User: The target is an HPt domain-containing protein from Alphaproteobacteria.

Target sequence: MIDWERVRELRGEIGADGFAEVVELFLDEVEAVVMTLGSRPARLEEDLHFLKGSAWNIGFRDFGGMCQQGERLAAAGDGGRVDVAAILDCYGESKAVFMGRLTEFTAAA

Starting minibinder: SPEEEAARRIRRILLRLAERSGDPAFRRAIEELLEAVDENGVEGAEDIMKDEGIQLYAEYRRRKRQ

In silico complex, binder last:
């Protein structure tokens, strides 16, 4: 679900408080896209590309992988095959798991 | 293009970091990075901005701790 090695790497680079701020701002942009994902078919490839890159940057491994698969489908003209509902479910679960552990990391600082 | 849209979103993230910091040196470094990316085109721009932007932020955070 989450690449905790990537999470620890980023947090080590910028510190606990800096990590929390970077995550906050990244998730603000991610959620703006997630809320409308699939409602504008012409933007599907663009949206999934951004979600993929952002997901892997903050350690949402499985969500990023689903976004990559969806991006490839959209780029090939098969955007109608993208399972947007499954992608959104994966995001919600990833965020819940991440935020539960993020509280533990922040408290340990 | 997908790359251009992602770059615009990442630019917004970096500018928000710089603005919230209140640190002129960090803000200037971010602005210089974004100008350099604009001059060199879009290919790889989103990854460059993320990697270099986070490194600039890490440097700023280290200064604050000293």
């Amino acid at each position: 679900m989450i690449d905790w090695e990537r999470v620890r790497e980023l947090r080590g680079e910028i510190g606990a408080d800096g990590f929390a701020e970077v995550v906050e701002l990244f998730l603000d942009e991610v959620e703006a896209v997630v809320m409308t994902l699939g409602s504008r078919p012409a933007r599907l490839e663009e949206d999934l590309h951004f979600l993929k890159g952002s997901a892997w940057n903050i350690g949402f491994r499985d969500f990023g992988g689903m976004c990559q698969q969806g991006e490839r489908l959209a780029a090939a003209g098969d955007g109608g095959r993208v399972d947007v509902a499954a992608i959104l479910d994966c995001y919600g679960e990833s965020k819940a798991v991440f935020m539960g552990r993020l509280t533990e990391f922040t408290a340990a600082a | 293009s997908p790359e251009e849209e992602a770059a615009r979103r990442i630019r917004r993230i970096l500018l928000r970091l710089a603005e919230r910091s209140g640190d002129p040196a960090f803000r200037r470094a971010i602005e210089e990075l974004l100008e350099a990316v604009d001059e060199n085109g879009v290919e790889g721009a989103e990854d460059i901005m993320k990697d270099e932007g986070i490194q600039l932020y890490a440097e700023y955070r280290r200064r604050k701790r000293q």

Reply: Every structure and effect on binding here comes from a computer model's assessment of the interface, not from measurement.

User: What does R9I+I10T+A58L+R65L do to the binder? R9 forms a salt bridge with target E29 and rests against target V33 and F50; the others make marginal contact.

Reply: Predicted binding is greatly reduced, and the binder cannot be placed reliably. Losing the salt bridge may contribute, but no replacement is isolated.

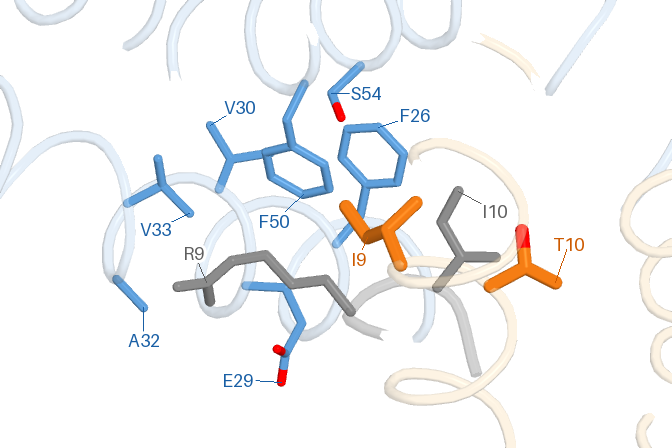
R9I+I10T near target E29, V33 and F50, with old side chains gray, new ones orange and target residues blue. Throughout, dashed lines are the polar contacts of just the one model drawn; a bond that most other predictions lack is treated as absent in the text.

User: And P2R+I10E+E46L+R65Y? Binder P2 lies against target E45, E46 and H49, while the binder's own E46 hydrogen-bonds to that histidine.

Reply: This candidate ranks far worse than the start, with no dependable pose. Disturbing two contacts with target H49 is one possible cause.

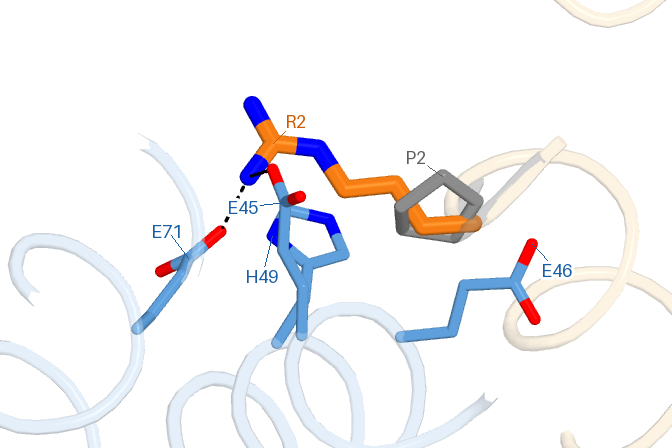
P2R beside target E45, E46 and H49.

User: What about E46D+R61Q? It shortens the acid bonded to target H49 and replaces an arginine touching target D17 and G18.

Reply: Predicted binding is improved, making this the best design so far, and both replacements carry forward. D46 keeps the hydrogen bond, and Q61 meets target I14 and G18. Binder K50 gains contact with target N57, while binder Y57 loses its hydrogen bond to target E21. The shorter side chains may fit more comfortably, though neither earns separate credit.

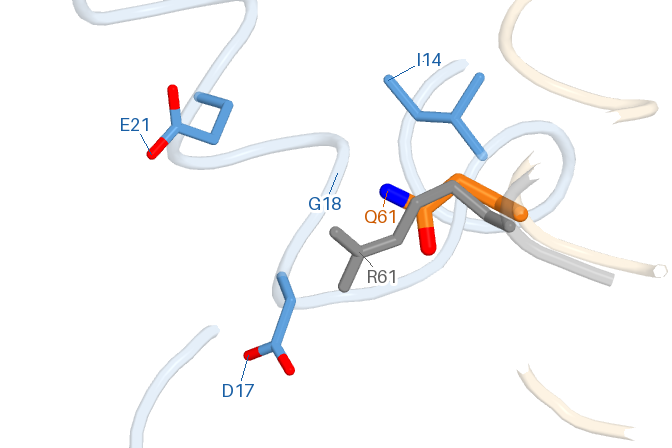
R61Q near target I14, D17 and G18.

User: How does E3S+E5Q+R12K+Y57S fare? E5 and R12 form salt bridges with target R43 and E29 respectively, and Y57 covers target I14, G18 and V22.

Reply: It brings a large predicted loss and an uncertain placement. Serine is probably too small to cover that nonpolar patch.

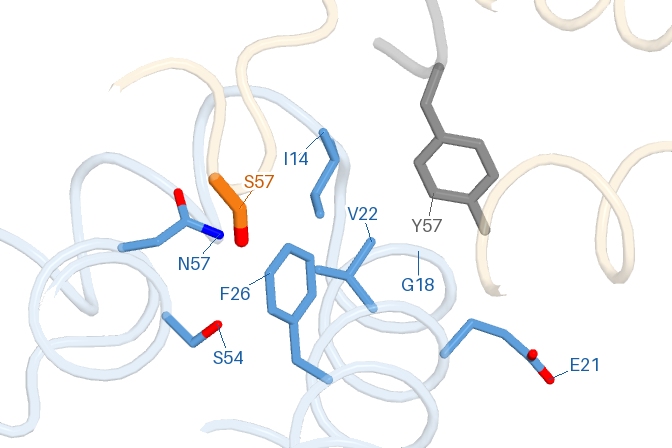
Y57S, overlaid on the earlier pose, near target I14, G18 and V22.

User: And P2E+I10R+K50L+Y57F? Besides the proline and tyrosine, this changes I10 and K50, both against target F26. K50 also hydrogen-bonds to the backbone of target G53.

Reply: The modelled interface deteriorates sharply. F57 keeps tyrosine's contacts, but E2 retains only target E46, and L50 loses the backbone bond. R10 now meets target F50, which binder A6 leaves. These disruptions plausibly add up.

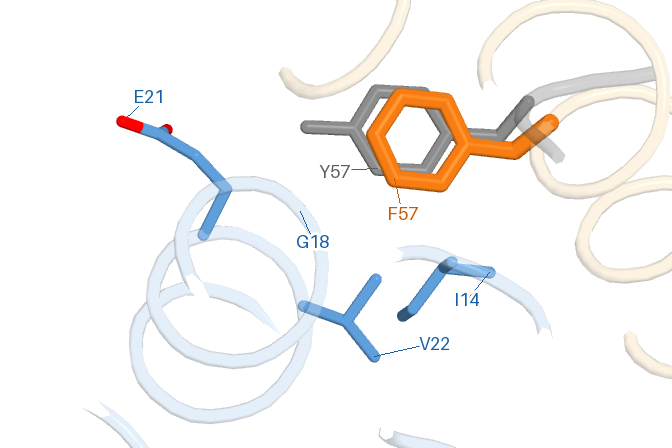
Y57F beside target I14, G18 and V22.

User: What about E5V+R9L+R12Y+A58G? The first three form salt bridges with target R43 or E29; A58 grazes target E13 and I14.

Reply: It ranks far worse and finds no convincing pose. Removing both positive partners of target E29 could be responsible.

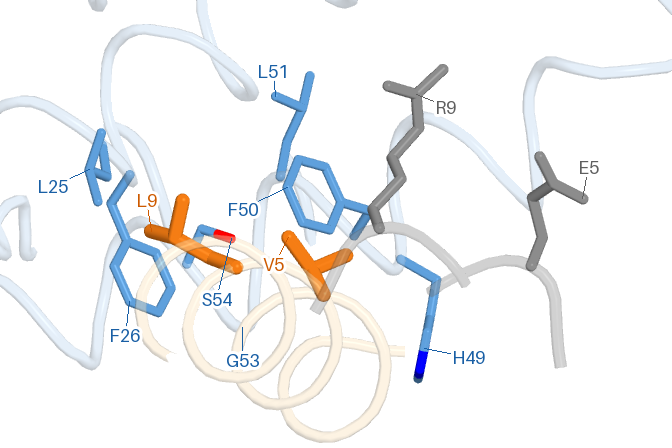
R9L+E5V, overlaid on the earlier pose, near target F26, H49 and F50.

User: And E5R+D46Y+Y57L+Q61A? E5 pairs with target R43, D46 bonds to target H49, and the other two share target I14 and G18.

Reply: This is predicted to diminish binding greatly. The new contacts are unreliable, but arginine might repel target R43, and leucine offers less surface than tyrosine.

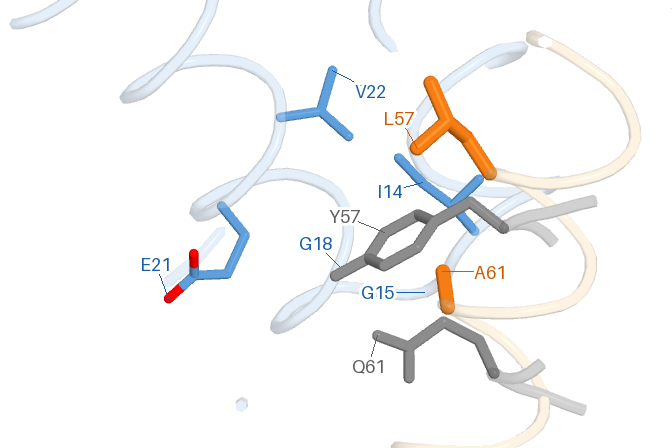
Y57L+Q61A, overlaid on the earlier pose, near target I14, G18 and V22.

User: What does S1H+R20L do? S1 skims target E46, while R20 forms salt bridges with target E21 and E24 and leans on target L25.

Reply: The predicted loss is large, with no settled pose. Leucine cannot pair with those acids, which seems a likelier cause than the change at the binder's tip.

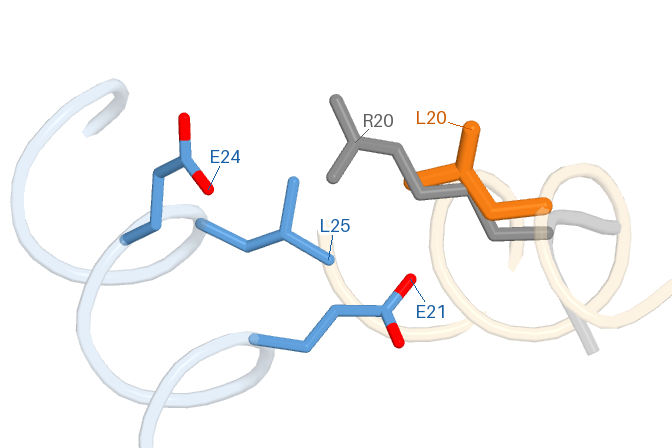
R20L beside target E21, E24 and L25.

User: How about E3D+R9Q+L17V+R62M? R9 pairs with target E29, and L17 nestles against target E21, V22 and L25; the others hardly touch.

Reply: Predicted binding is much reduced, and placement is uncertain. Glutamine lacks the charge, and valine may not fill leucine's space.

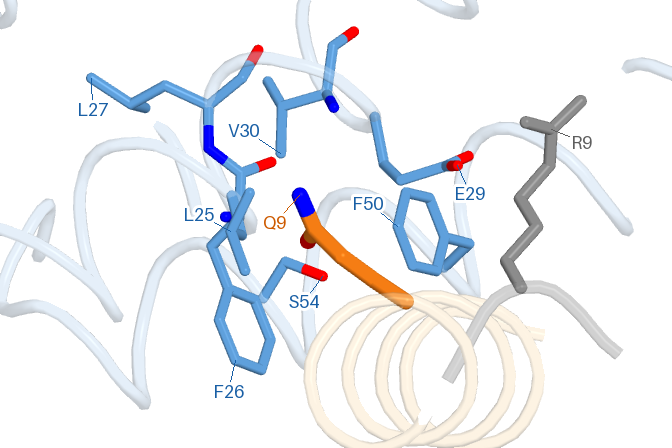
R9Q, overlaid on the earlier pose, near target F26, E29 and F50.

User: And E4A+E5A+E19D+L34I? Only E5 has steady contacts, pairing with target R43 while lying against the like-charged target E46.

Reply: This candidate ranks better and becomes the best design so far, with all four replacements kept. A5 still touches target E46. Relieving repulsion may outweigh the lost salt bridge, although the other replacements could help indirectly.

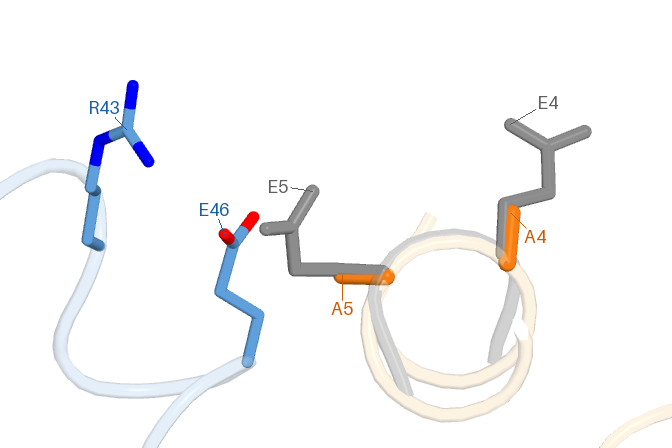
E5A+E4A with target R43 and E46.

User: What about P2Q+A5N+I13M+D46L? I13 sits against target L25, F26 and E29; the others gather around target E46 and H49.

Reply: It ranks far worse, without a trustworthy pose. L46 cannot hydrogen-bond through its side chain, and flexible methionine may fit less well than isoleucine.

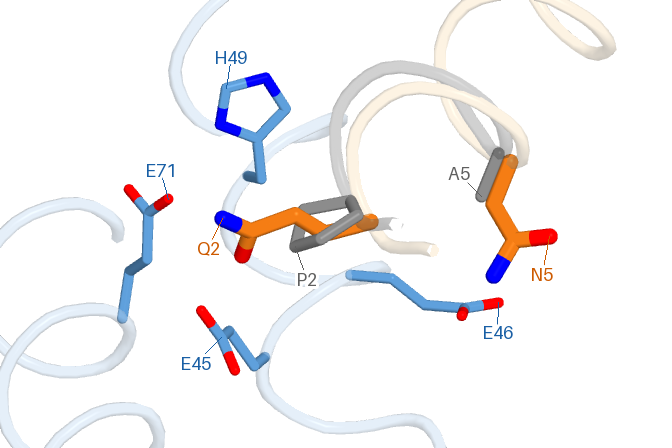
P2Q+A5N, overlaid on the earlier pose, near target E45, E46 and H49.

User: And R9M+K50F+A58V+R62N? R9 contacts target E29, V33 and F50, K50 lies along target F26 and N57, and the others graze target E13.

Reply: The modelled interface deteriorates badly. M9 keeps only target F50, binder D46 loses its hydrogen bond, and binder I10 leaves target F26. New contacts, including V58 with target I14 and binder R16 with target E29, apparently cannot compensate.

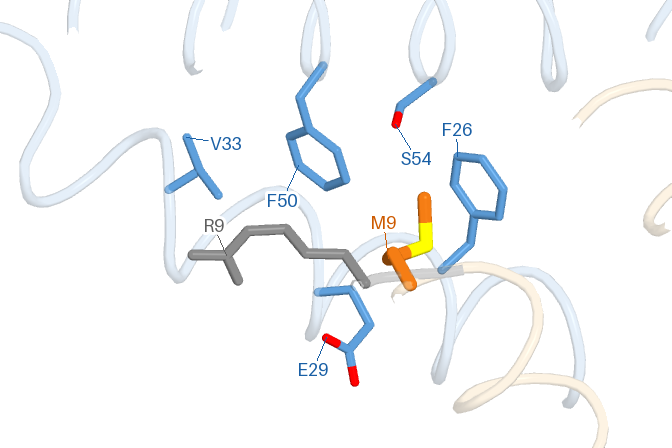
R9M near target E29, V33 and F50.

User: What does E3Q+Y57R do? E3 only brushes target H49, whereas Y57 covers target I14, G18 and V22.

Reply: Predicted binding is steeply reduced, leaving the pose unclear. A charged side chain probably suits that nonpolar patch poorly.

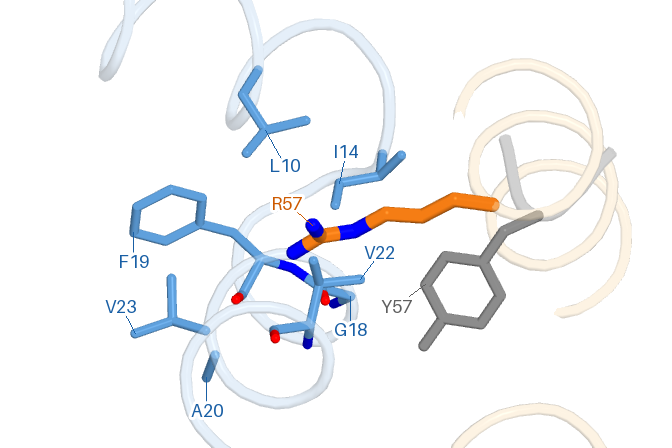
Y57R, overlaid on the earlier pose, near target I14, G18 and V22.

User: How about R9H+I54L? R9 has its salt bridge to target E29, and I54 touches target L10.

Reply: Predicted binding is essentially unchanged, so neither replacement is kept. H9 hydrogen-bonds to target E29 and still meets target F50, L54 shifts to target V22, and binder Y57 regains its bond to target E21. Histidine may preserve enough of arginine's combined polar and packing role.

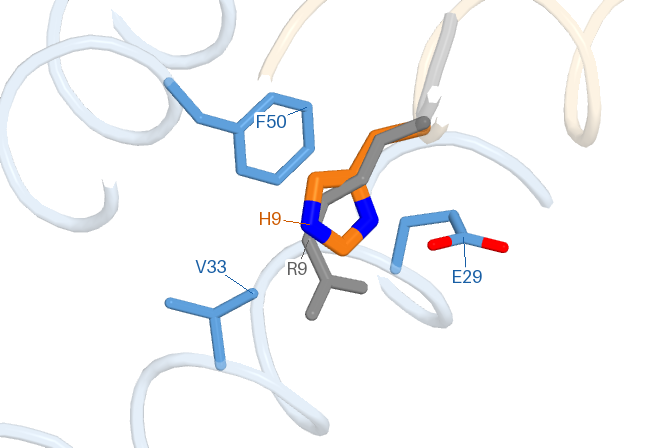
R9H beside target E29, V33 and F50.

User: And A6F+D46N? A6 rests on target F50, and D46 bonds to target H49.

Reply: The result is a large predicted loss. F6 still meets target F50, but N46 has no steady contact, and binder I10 and K50 both leave target F26. The bulky ring may push the helices apart, or the acid's charge may matter.

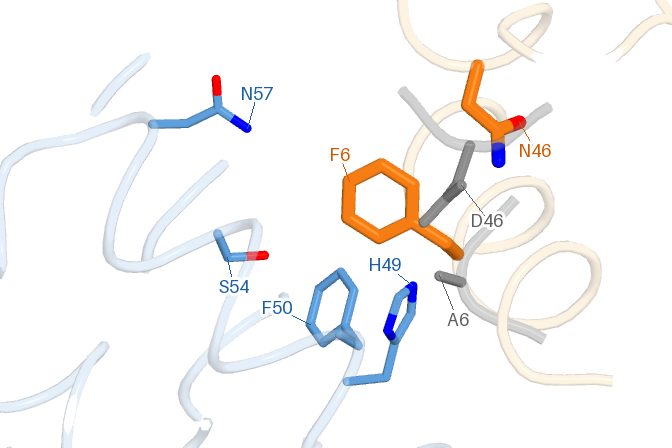
A6F+D46N near target H49 and F50.

User: What about D46L+I54Q+Y57F+A58L? These positions run along the binder's third helix, facing target H49, L10, V22 and I14, among others.

Reply: It ranks far worse and cannot be positioned with confidence. Putting a nonpolar group at a hydrogen-bonding site, and a polar one beside target L10, may both hurt.

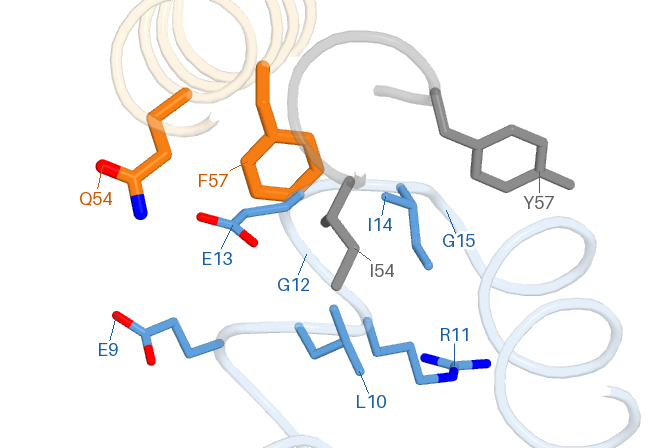
Y57F+I54Q, overlaid on the earlier pose, near target L10, E13 and I14.

User: And R9W+R12Y+L17R+D46L? Both arginines pair with target E29, L17 touches target V22 and L25, and D46 bonds to target H49.

Reply: This is predicted to diminish binding severely. No reliable pose emerges, perhaps because salt bridges disappear while a charge enters a largely nonpolar site.

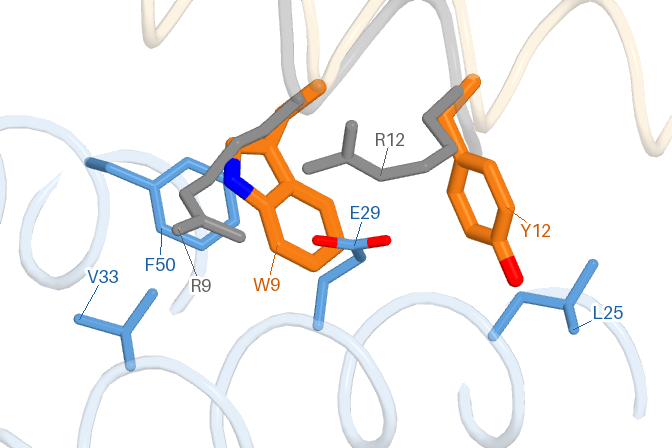
R9W+R12Y, overlaid on the earlier pose, near target E29, V33 and F50.

User: What does A45R+Y57I do? A45 has no steady target contact, and Y57 lies over target I14, G18 and V22.

Reply: Predicted binding is greatly reduced, with placement uncertain. Hydrophobicity alone may not substitute for a broad ring, though R45 could also contribute.

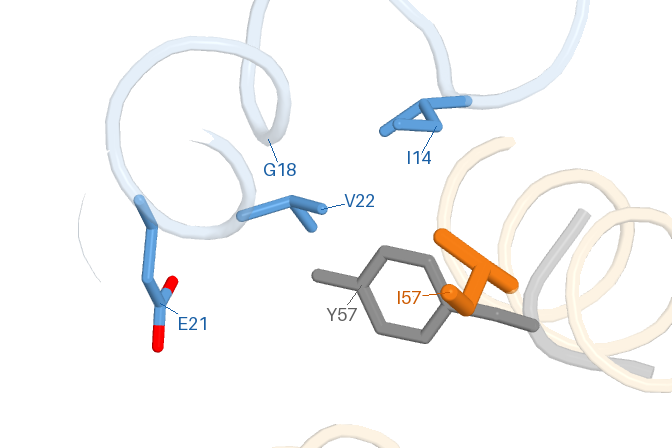
Y57I beside target I14, G18 and V22.

User: Which design is best overall?

Reply: The one carrying E4A+E5A+E19D+L34I+E46D+R61Q ranks far better than the start and has a confidently predicted interface.

Its sequence: SPEAAAARRIRRILLRLADRSGDPAFRRAIEELIEAVDENGVEGADDIMKDEGIQLYAEYQRRKRQ

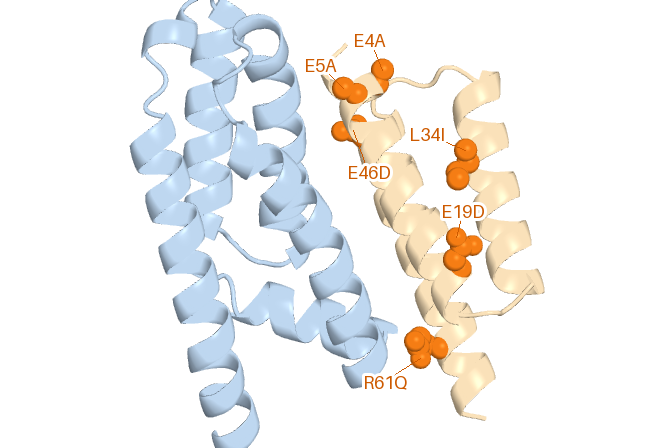
The final complex, with the target pale blue, the binder pale orange and side chains changed from the start as orange spheres.

User: So what does this target want from a binder?

Reply: The predictions favor a first helix with arginines at 9, 12, 16 and 20 facing target E29, D28, E24 and E21, and nonpolar I10, I13 and L17 against target F26, L25 and V22. Compact P2, A5 and A6 suit the area around target E46 and F50. On the third helix, they favor D46 for target H49, K50 along target F26 and N57, a nonpolar residue at 54, and Y57 and Q61 over target I14.

Because replacements come in groups, individual lessons remain inferences. Histidine at binder position 9 appears tolerated alongside I54L, but the predictions argue against removing the partners of the target's acids, adding bulk at 6, losing the acid at 46 or replacing the tyrosine at 57.